The starting design is an antibody Fv modelled against the endoribonuclease VapD from Mycoplasmatota, with loops from both chains gathered around a target helix. All structures and binding outcomes here are computer predictions rather than measurements.

Target: MYGLVFYLKKEILIREYGKGEANYKQAYEDVRDILRHYGFHWLSNSFYFSRSINNLLQITKALQHIKTIPWFKKSLVSLHVFKMEDLSNFTEYIIDEK

Starting design: VH: QVQLVQSGAEVKKPGASVKVSCKASGYTFTDDNINWVRQAPGQGLEWMGLIILLFGDINYAQKLQGRVTMTTDTSTSTAYMELRSLRSDDTAVYYCARDFSPTREDYWGQGTLVTVSS VL: DIQMTQSPSSLSASVGDRVTITCKASQNVNDDLGWYQQKPGKAPKRLIYSASRLESGVPSRFSGSGSGTEFTLTISNLQPEDFATYYCQQDYDVPLTFGQGTKLEIK

Numbering runs sequentially along each chain. Binder residues are marked heavy or light, and all others belong to the target.

Heavy I52, F55 and D57 meet the helix at L56, with heavy F55 extending to I59 and L63. Heavy D99 and S101 hydrogen-bond to Q64, and heavy D31 pairs with K67. Light D32 and D91 form salt bridges with K61, while light D31 and D93 hydrogen-bond to H37 and N55 respectively.

Swapped into the starting design, heavy I52L/F55Y/T103K severely impairs predicted binding. No reliable pose emerges. The original residues touch L56 and T60, the hydrophobic L56/I59/L63 patch, and H65. A hydroxyl on that patch or a new charge near H65 could be costly, but the edits are not tested separately.

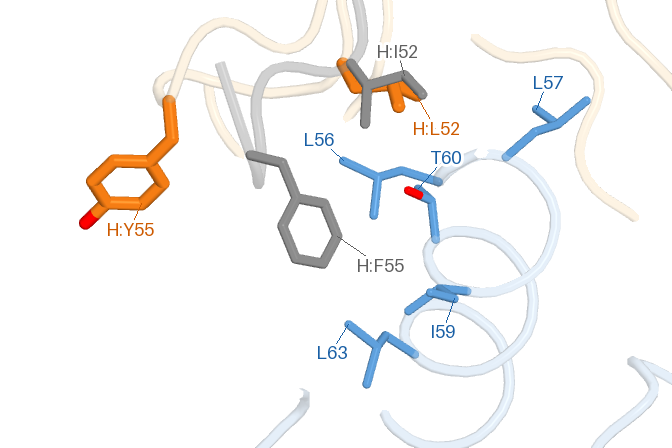
Heavy F55Y/I52L is overlaid on the earlier pose by target L56, L57, I59, T60 and L63, with old side chains gray, new ones orange and target residues blue. Here and below, any dashes link polar atoms that lie close in one sampled model; the discussion ignores those that don't recur across predictions.

If you make heavy S101P with light D32Q/D93N, predicted binding goes up. Heavy P101 trades a hydrogen bond to Q64 for packing against K61. Light Q32 gives up the K61 salt bridge but hydrogen-bonds to K61 and the H37 backbone, and lies against Y38 and Q58. Light N93 shifts from N55 to the backbones of S52 and N54. Unlike aspartate, these amides can donate hydrogen bonds, which may suit exposed backbone carbonyls. Heavy N33, L50 and I52 also gain contact with L57, though the heavy D31 salt bridge and heavy D99 hydrogen bond go. This variant becomes the current lead.

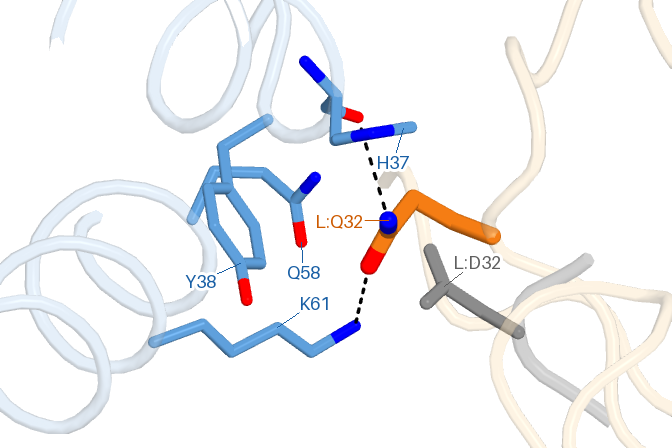
Light D32Q is shown with target H37, Y38, Q58 and K61.

For heavy N33Q with light D91G/V94W, the predicted binding verdict is worse. The pose changes: heavy 33 leaves L57 and only grazes K25, light 91 exchanges K61 for N23, and light 94 leaves N54 and N55 for E21 and A22. Losing a salt bridge while adding a bulky ring plausibly unseats the original arrangement.

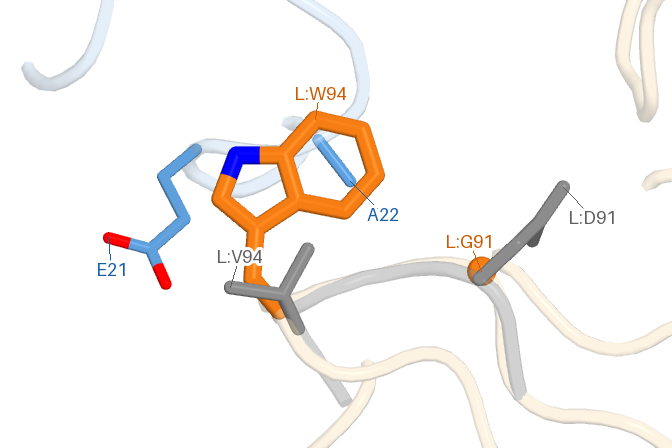
Light V94W/D91G is shown by target E21 and A22, with the old binder overlaid on the new pose.

The effect of heavy D57L with light Y92K is a large drop in predicted binding. The model cannot place this variant with confidence. Heavy D57 touches L56 in the current lead, while light Y92 lies among G39, S52, I53 and Q58 and hydrogen-bonds to S52. A flexible lysine probably replaces that ring poorly.

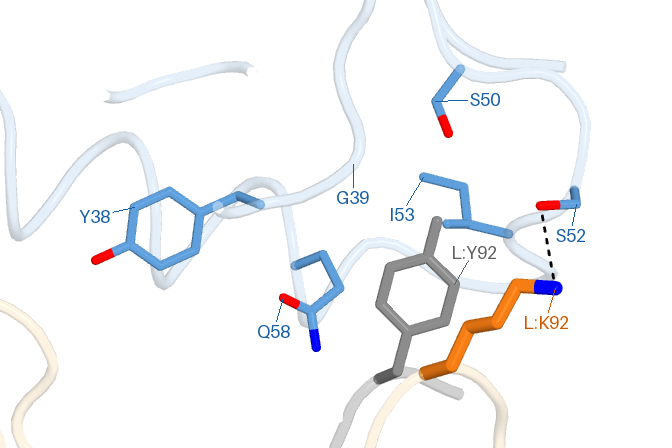
Light Y92K is shown with target Y38, G39, S50, S52, I53 and Q58.

For the light N30G/V94D variant, the interface is predicted to bind far worse, and no dependable pose is found. Glycine removes the side chain that hydrogen-bonds to the R36 backbone. Aspartate puts a charge where valine rests against N55, which may be expensive to bury.

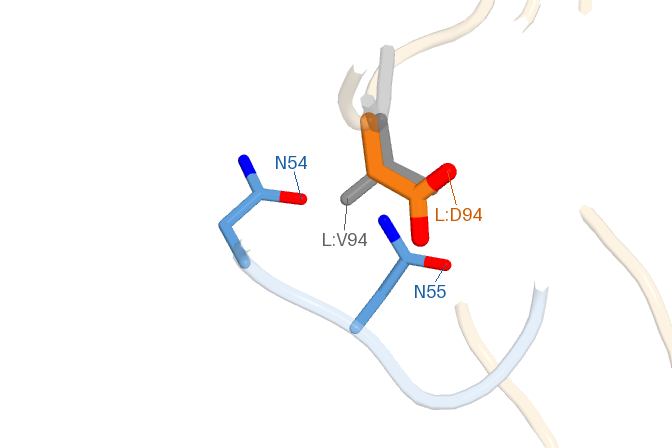
Light V94D is overlaid on the earlier pose beside target N54 and N55.

With light N93L/L96R, the binder is expected to bind much less tightly. Light L93 still touches I53 and N54 but loses the hydrogen bonds to the target backbone. Light R96 keeps contact with L57, bringing a charge against a hydrophobic side chain, a likely penalty. Heavy N33 also loses L57, and new backbone bonds to Q58 do not compensate.

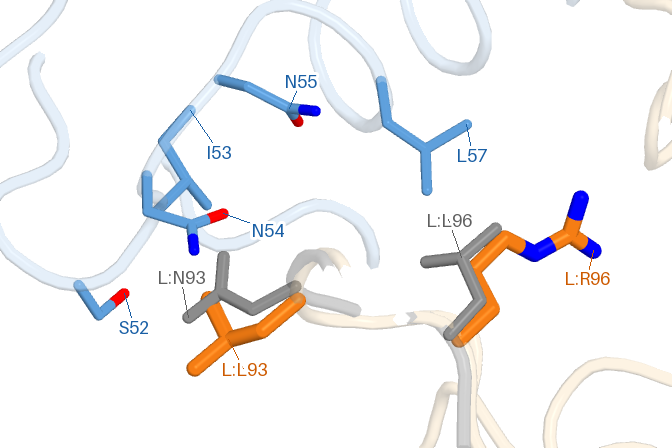
Light N93L/L96R is shown with target S52, I53, N54, N55 and L57.

Introduced into the current lead, heavy L50P/I52G sharply weakens predicted binding and leaves the pose uncertain. The original side chains together cover L56, L57 and T60. Glycine removes part of that cover, and proline may distort the strand leading into the loop.

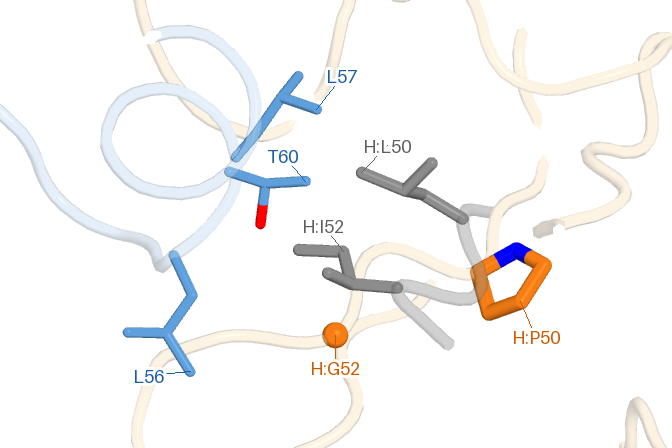
Heavy I52G/L50P is overlaid on the earlier pose near target L56, L57 and T60.

If you make heavy I52L with light D31N/N93M, predicted binding stays about level. Heavy L52 keeps the same partners, and light N31 still hydrogen-bonds to H37. Light M93 retains N54 contact but loses the backbone bonds, perhaps offset by new bonds from light Q32 and D91 to Q58. Heavy I52L thus looks tolerable, casting suspicion on its companions in the first variant. The current lead is unchanged.

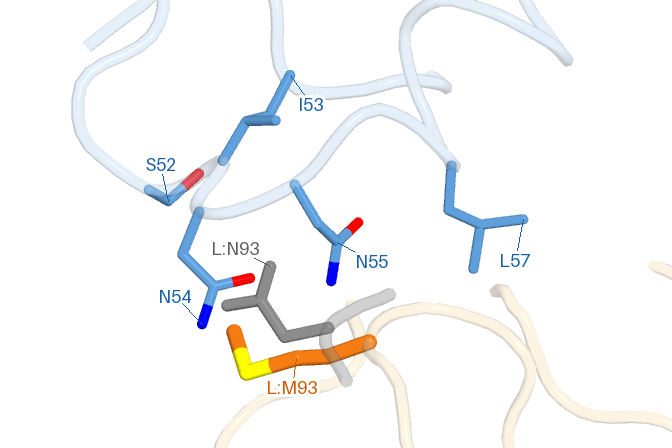
Light N93M is shown with target S52, I53, N54, N55 and L57.

The verdict on light N93P/V94D is much poorer predicted binding, with no trustworthy pose. Both original residues hydrogen-bond to N54. Proline removes the amide side chain and constrains the loop, while aspartate again brings charge beside N55. Both variants containing light V94D fare badly, though neither isolates it.

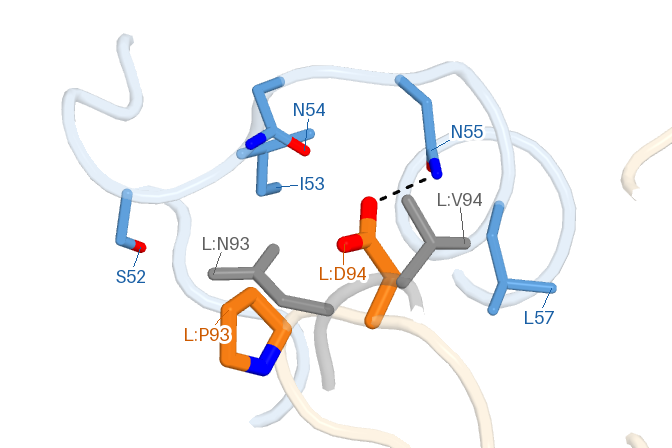
Light N93P/V94D is shown with target S52, I53, N54, N55 and L57.

Light N30T/Y92R has the effect of reducing predicted binding. Light T30 loses the R36 backbone bond and finds no stable replacement. Light R92 contacts Q58 but abandons G39, S52 and I53, again suggesting that a long cation cannot stand in for the tyrosine ring.

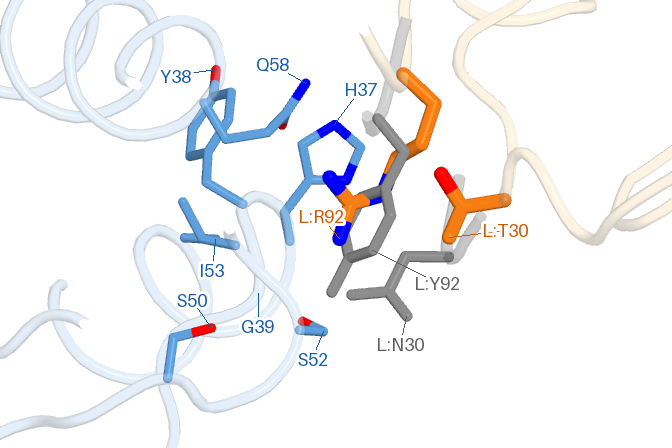
Light Y92R/N30T is shown with target H37, Y38, G39, S50, S52, I53 and Q58.

For heavy L50P/I52P/P101G, the modelled interface binds far worse and has no well-defined pose. The edits replace the aliphatic side chains over L56, L57 and T60 and remove the ring against K61. Prolines in the strand and a more flexible CDR-H3 could both disturb the binding surface.

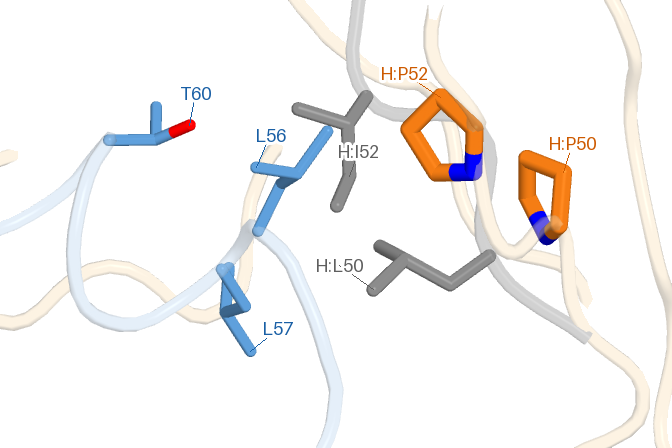
Heavy I52P/L50P is overlaid on the earlier pose near target L56, L57 and T60.

With heavy N33L and light N30F, the binder is predicted to bind more tightly. Heavy L33 keeps L57 and adds K61, plausibly a good nonpolar match for the leucine and the lysine's carbon chain. Light F30 exchanges the R36 backbone bond for packing against G39 and H41. Light D91 and Y92 also gain backbone bonds to Q58. Either edit could drive the gain, and both pass into the current lead.

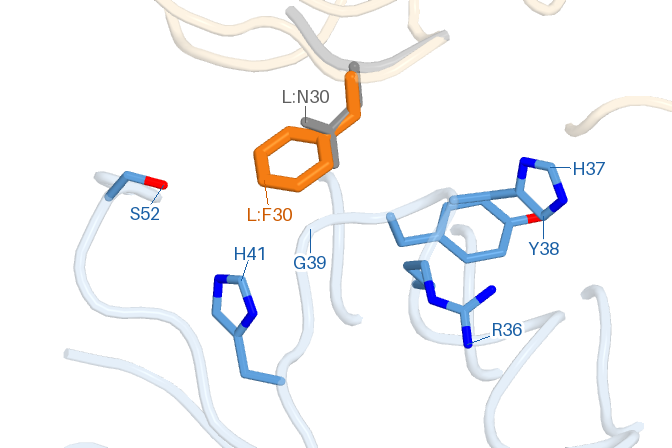
Light N30F is shown with target R36, H37, Y38, G39, H41 and S52.

Swapped into the current lead, light D31N/R53K boosts predicted binding. Light N31 stays against H37 but loses the hydrogen bond, and light 53 has no lasting target contact before or after. The contacts do not explain the improvement. Both edits are carried forward.

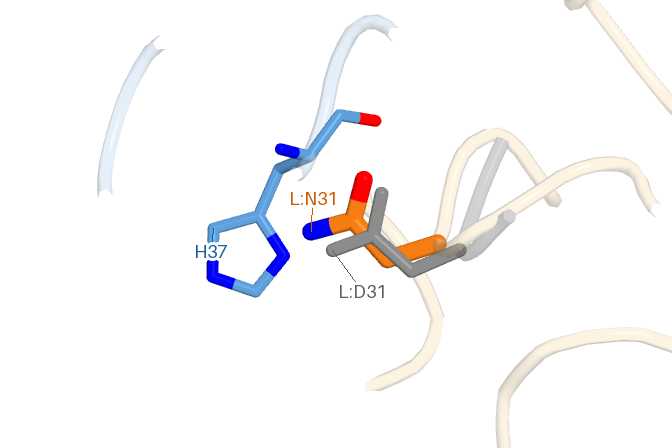
Light D31N is shown beside target H37.

If you make heavy L33Y/F100Y with light Y92V, predicted binding falls steeply. Heavy Y33 keeps L57 and K61, and heavy Y100, previously without a stable contact, only brushes Q64. The clearest loss is at light 92, where valine gives up G39, S52, I53 and Q58 for a backbone bond to N55. It is probably too small to fill the tyrosine's place.

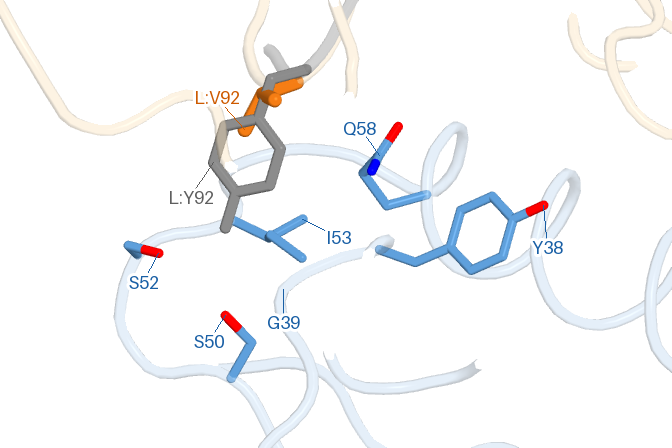
Light Y92V is shown with target Y38, G39, S50, S52, I53 and Q58.

For heavy P102T with light N31T, the computed verdict is much weaker binding. Heavy P102 rests against Q64 and H65, whereas threonine merely skims T68. Light T31 hardly reaches H37. Contact thins at both edges of the site, perhaps partly because proline holds CDR-H3 in shape.

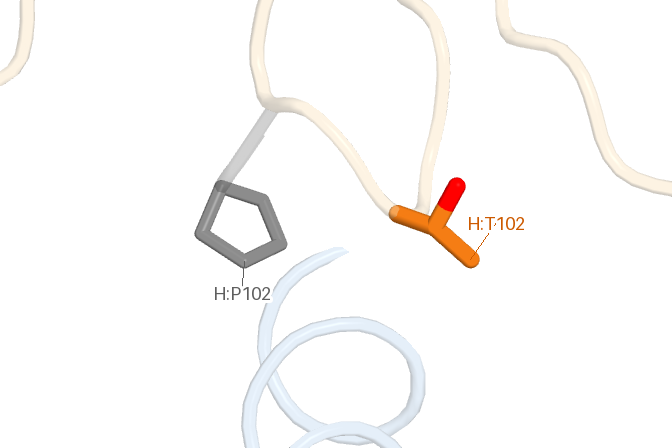
Heavy P102T is shown with the old binder overlaid on the new pose and no target residue near enough to draw.

The effect of light L33G/V94F is a large loss of predicted binding. Light F94 keeps N55 and reaches L57, but the backbone bond to N54 disappears and light L96 loses L57, suggesting crowding. Light 33 has no stable target contact in either form, so any harm from glycine is likely indirect, through a loosened CDR-L1.

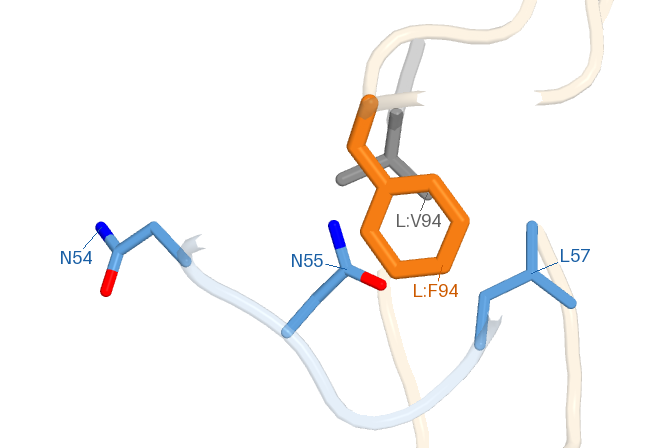
Light V94F is shown with target N54, N55 and L57.

The best design overall carries heavy N33L/S101P and light N30F/D31N/D32Q/R53K/D93N. It is predicted to bind far better than the start, with a confidently modelled interface.

Final design: VH: QVQLVQSGAEVKKPGASVKVSCKASGYTFTDDLINWVRQAPGQGLEWMGLIILLFGDINYAQKLQGRVTMTTDTSTSTAYMELRSLRSDDTAVYYCARDFPPTREDYWGQGTLVTVSS VL: DIQMTQSPSSLSASVGDRVTITCKASQNVFNQLGWYQQKPGKAPKRLIYSASKLESGVPSRFSGSGSGTEFTLTISNLQPEDFATYYCQQDYNVPLTFGQGTKLEIK

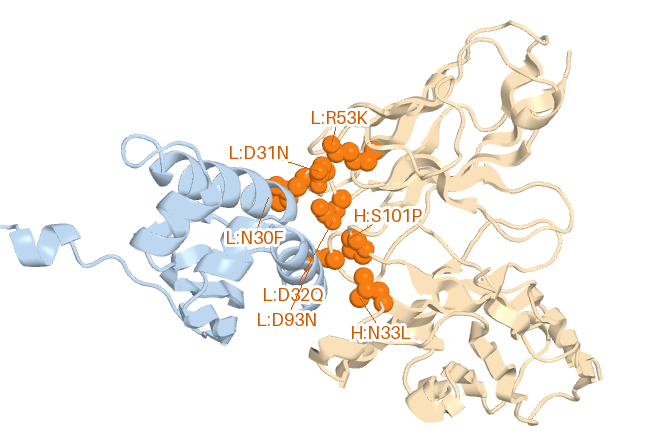
The final complex is shown with the target pale blue, the binder pale orange and side chains that differ from the start as orange spheres.

The predictions favor nonpolar cover over target L56, L57, I59, T60 and L63: leucine at heavy 33, heavy 50 and light 96, isoleucine or leucine at heavy 52, and phenylalanine at heavy 55. Around Q58 and K61, they favor glutamine at light 32 and aspartate at light 91. The S52 to N55 stretch is best met by tyrosine at light 92, asparagine at light 93 (methionine is tolerated in one combination) and a compact valine at light 94. At the edges, the favored design has phenylalanine at light 30 by G39, asparagine at light 31 by H37, and prolines at heavy 101 and 102 along the helix.

Because the edits come in groups, these individual preferences are inferences. The predictions disfavor variants with charge at light 92, 94 or 96, large rings at light 94, or loss of the light 92 ring, along with those that put proline or glycine into the heavy 50 to 52 stretch.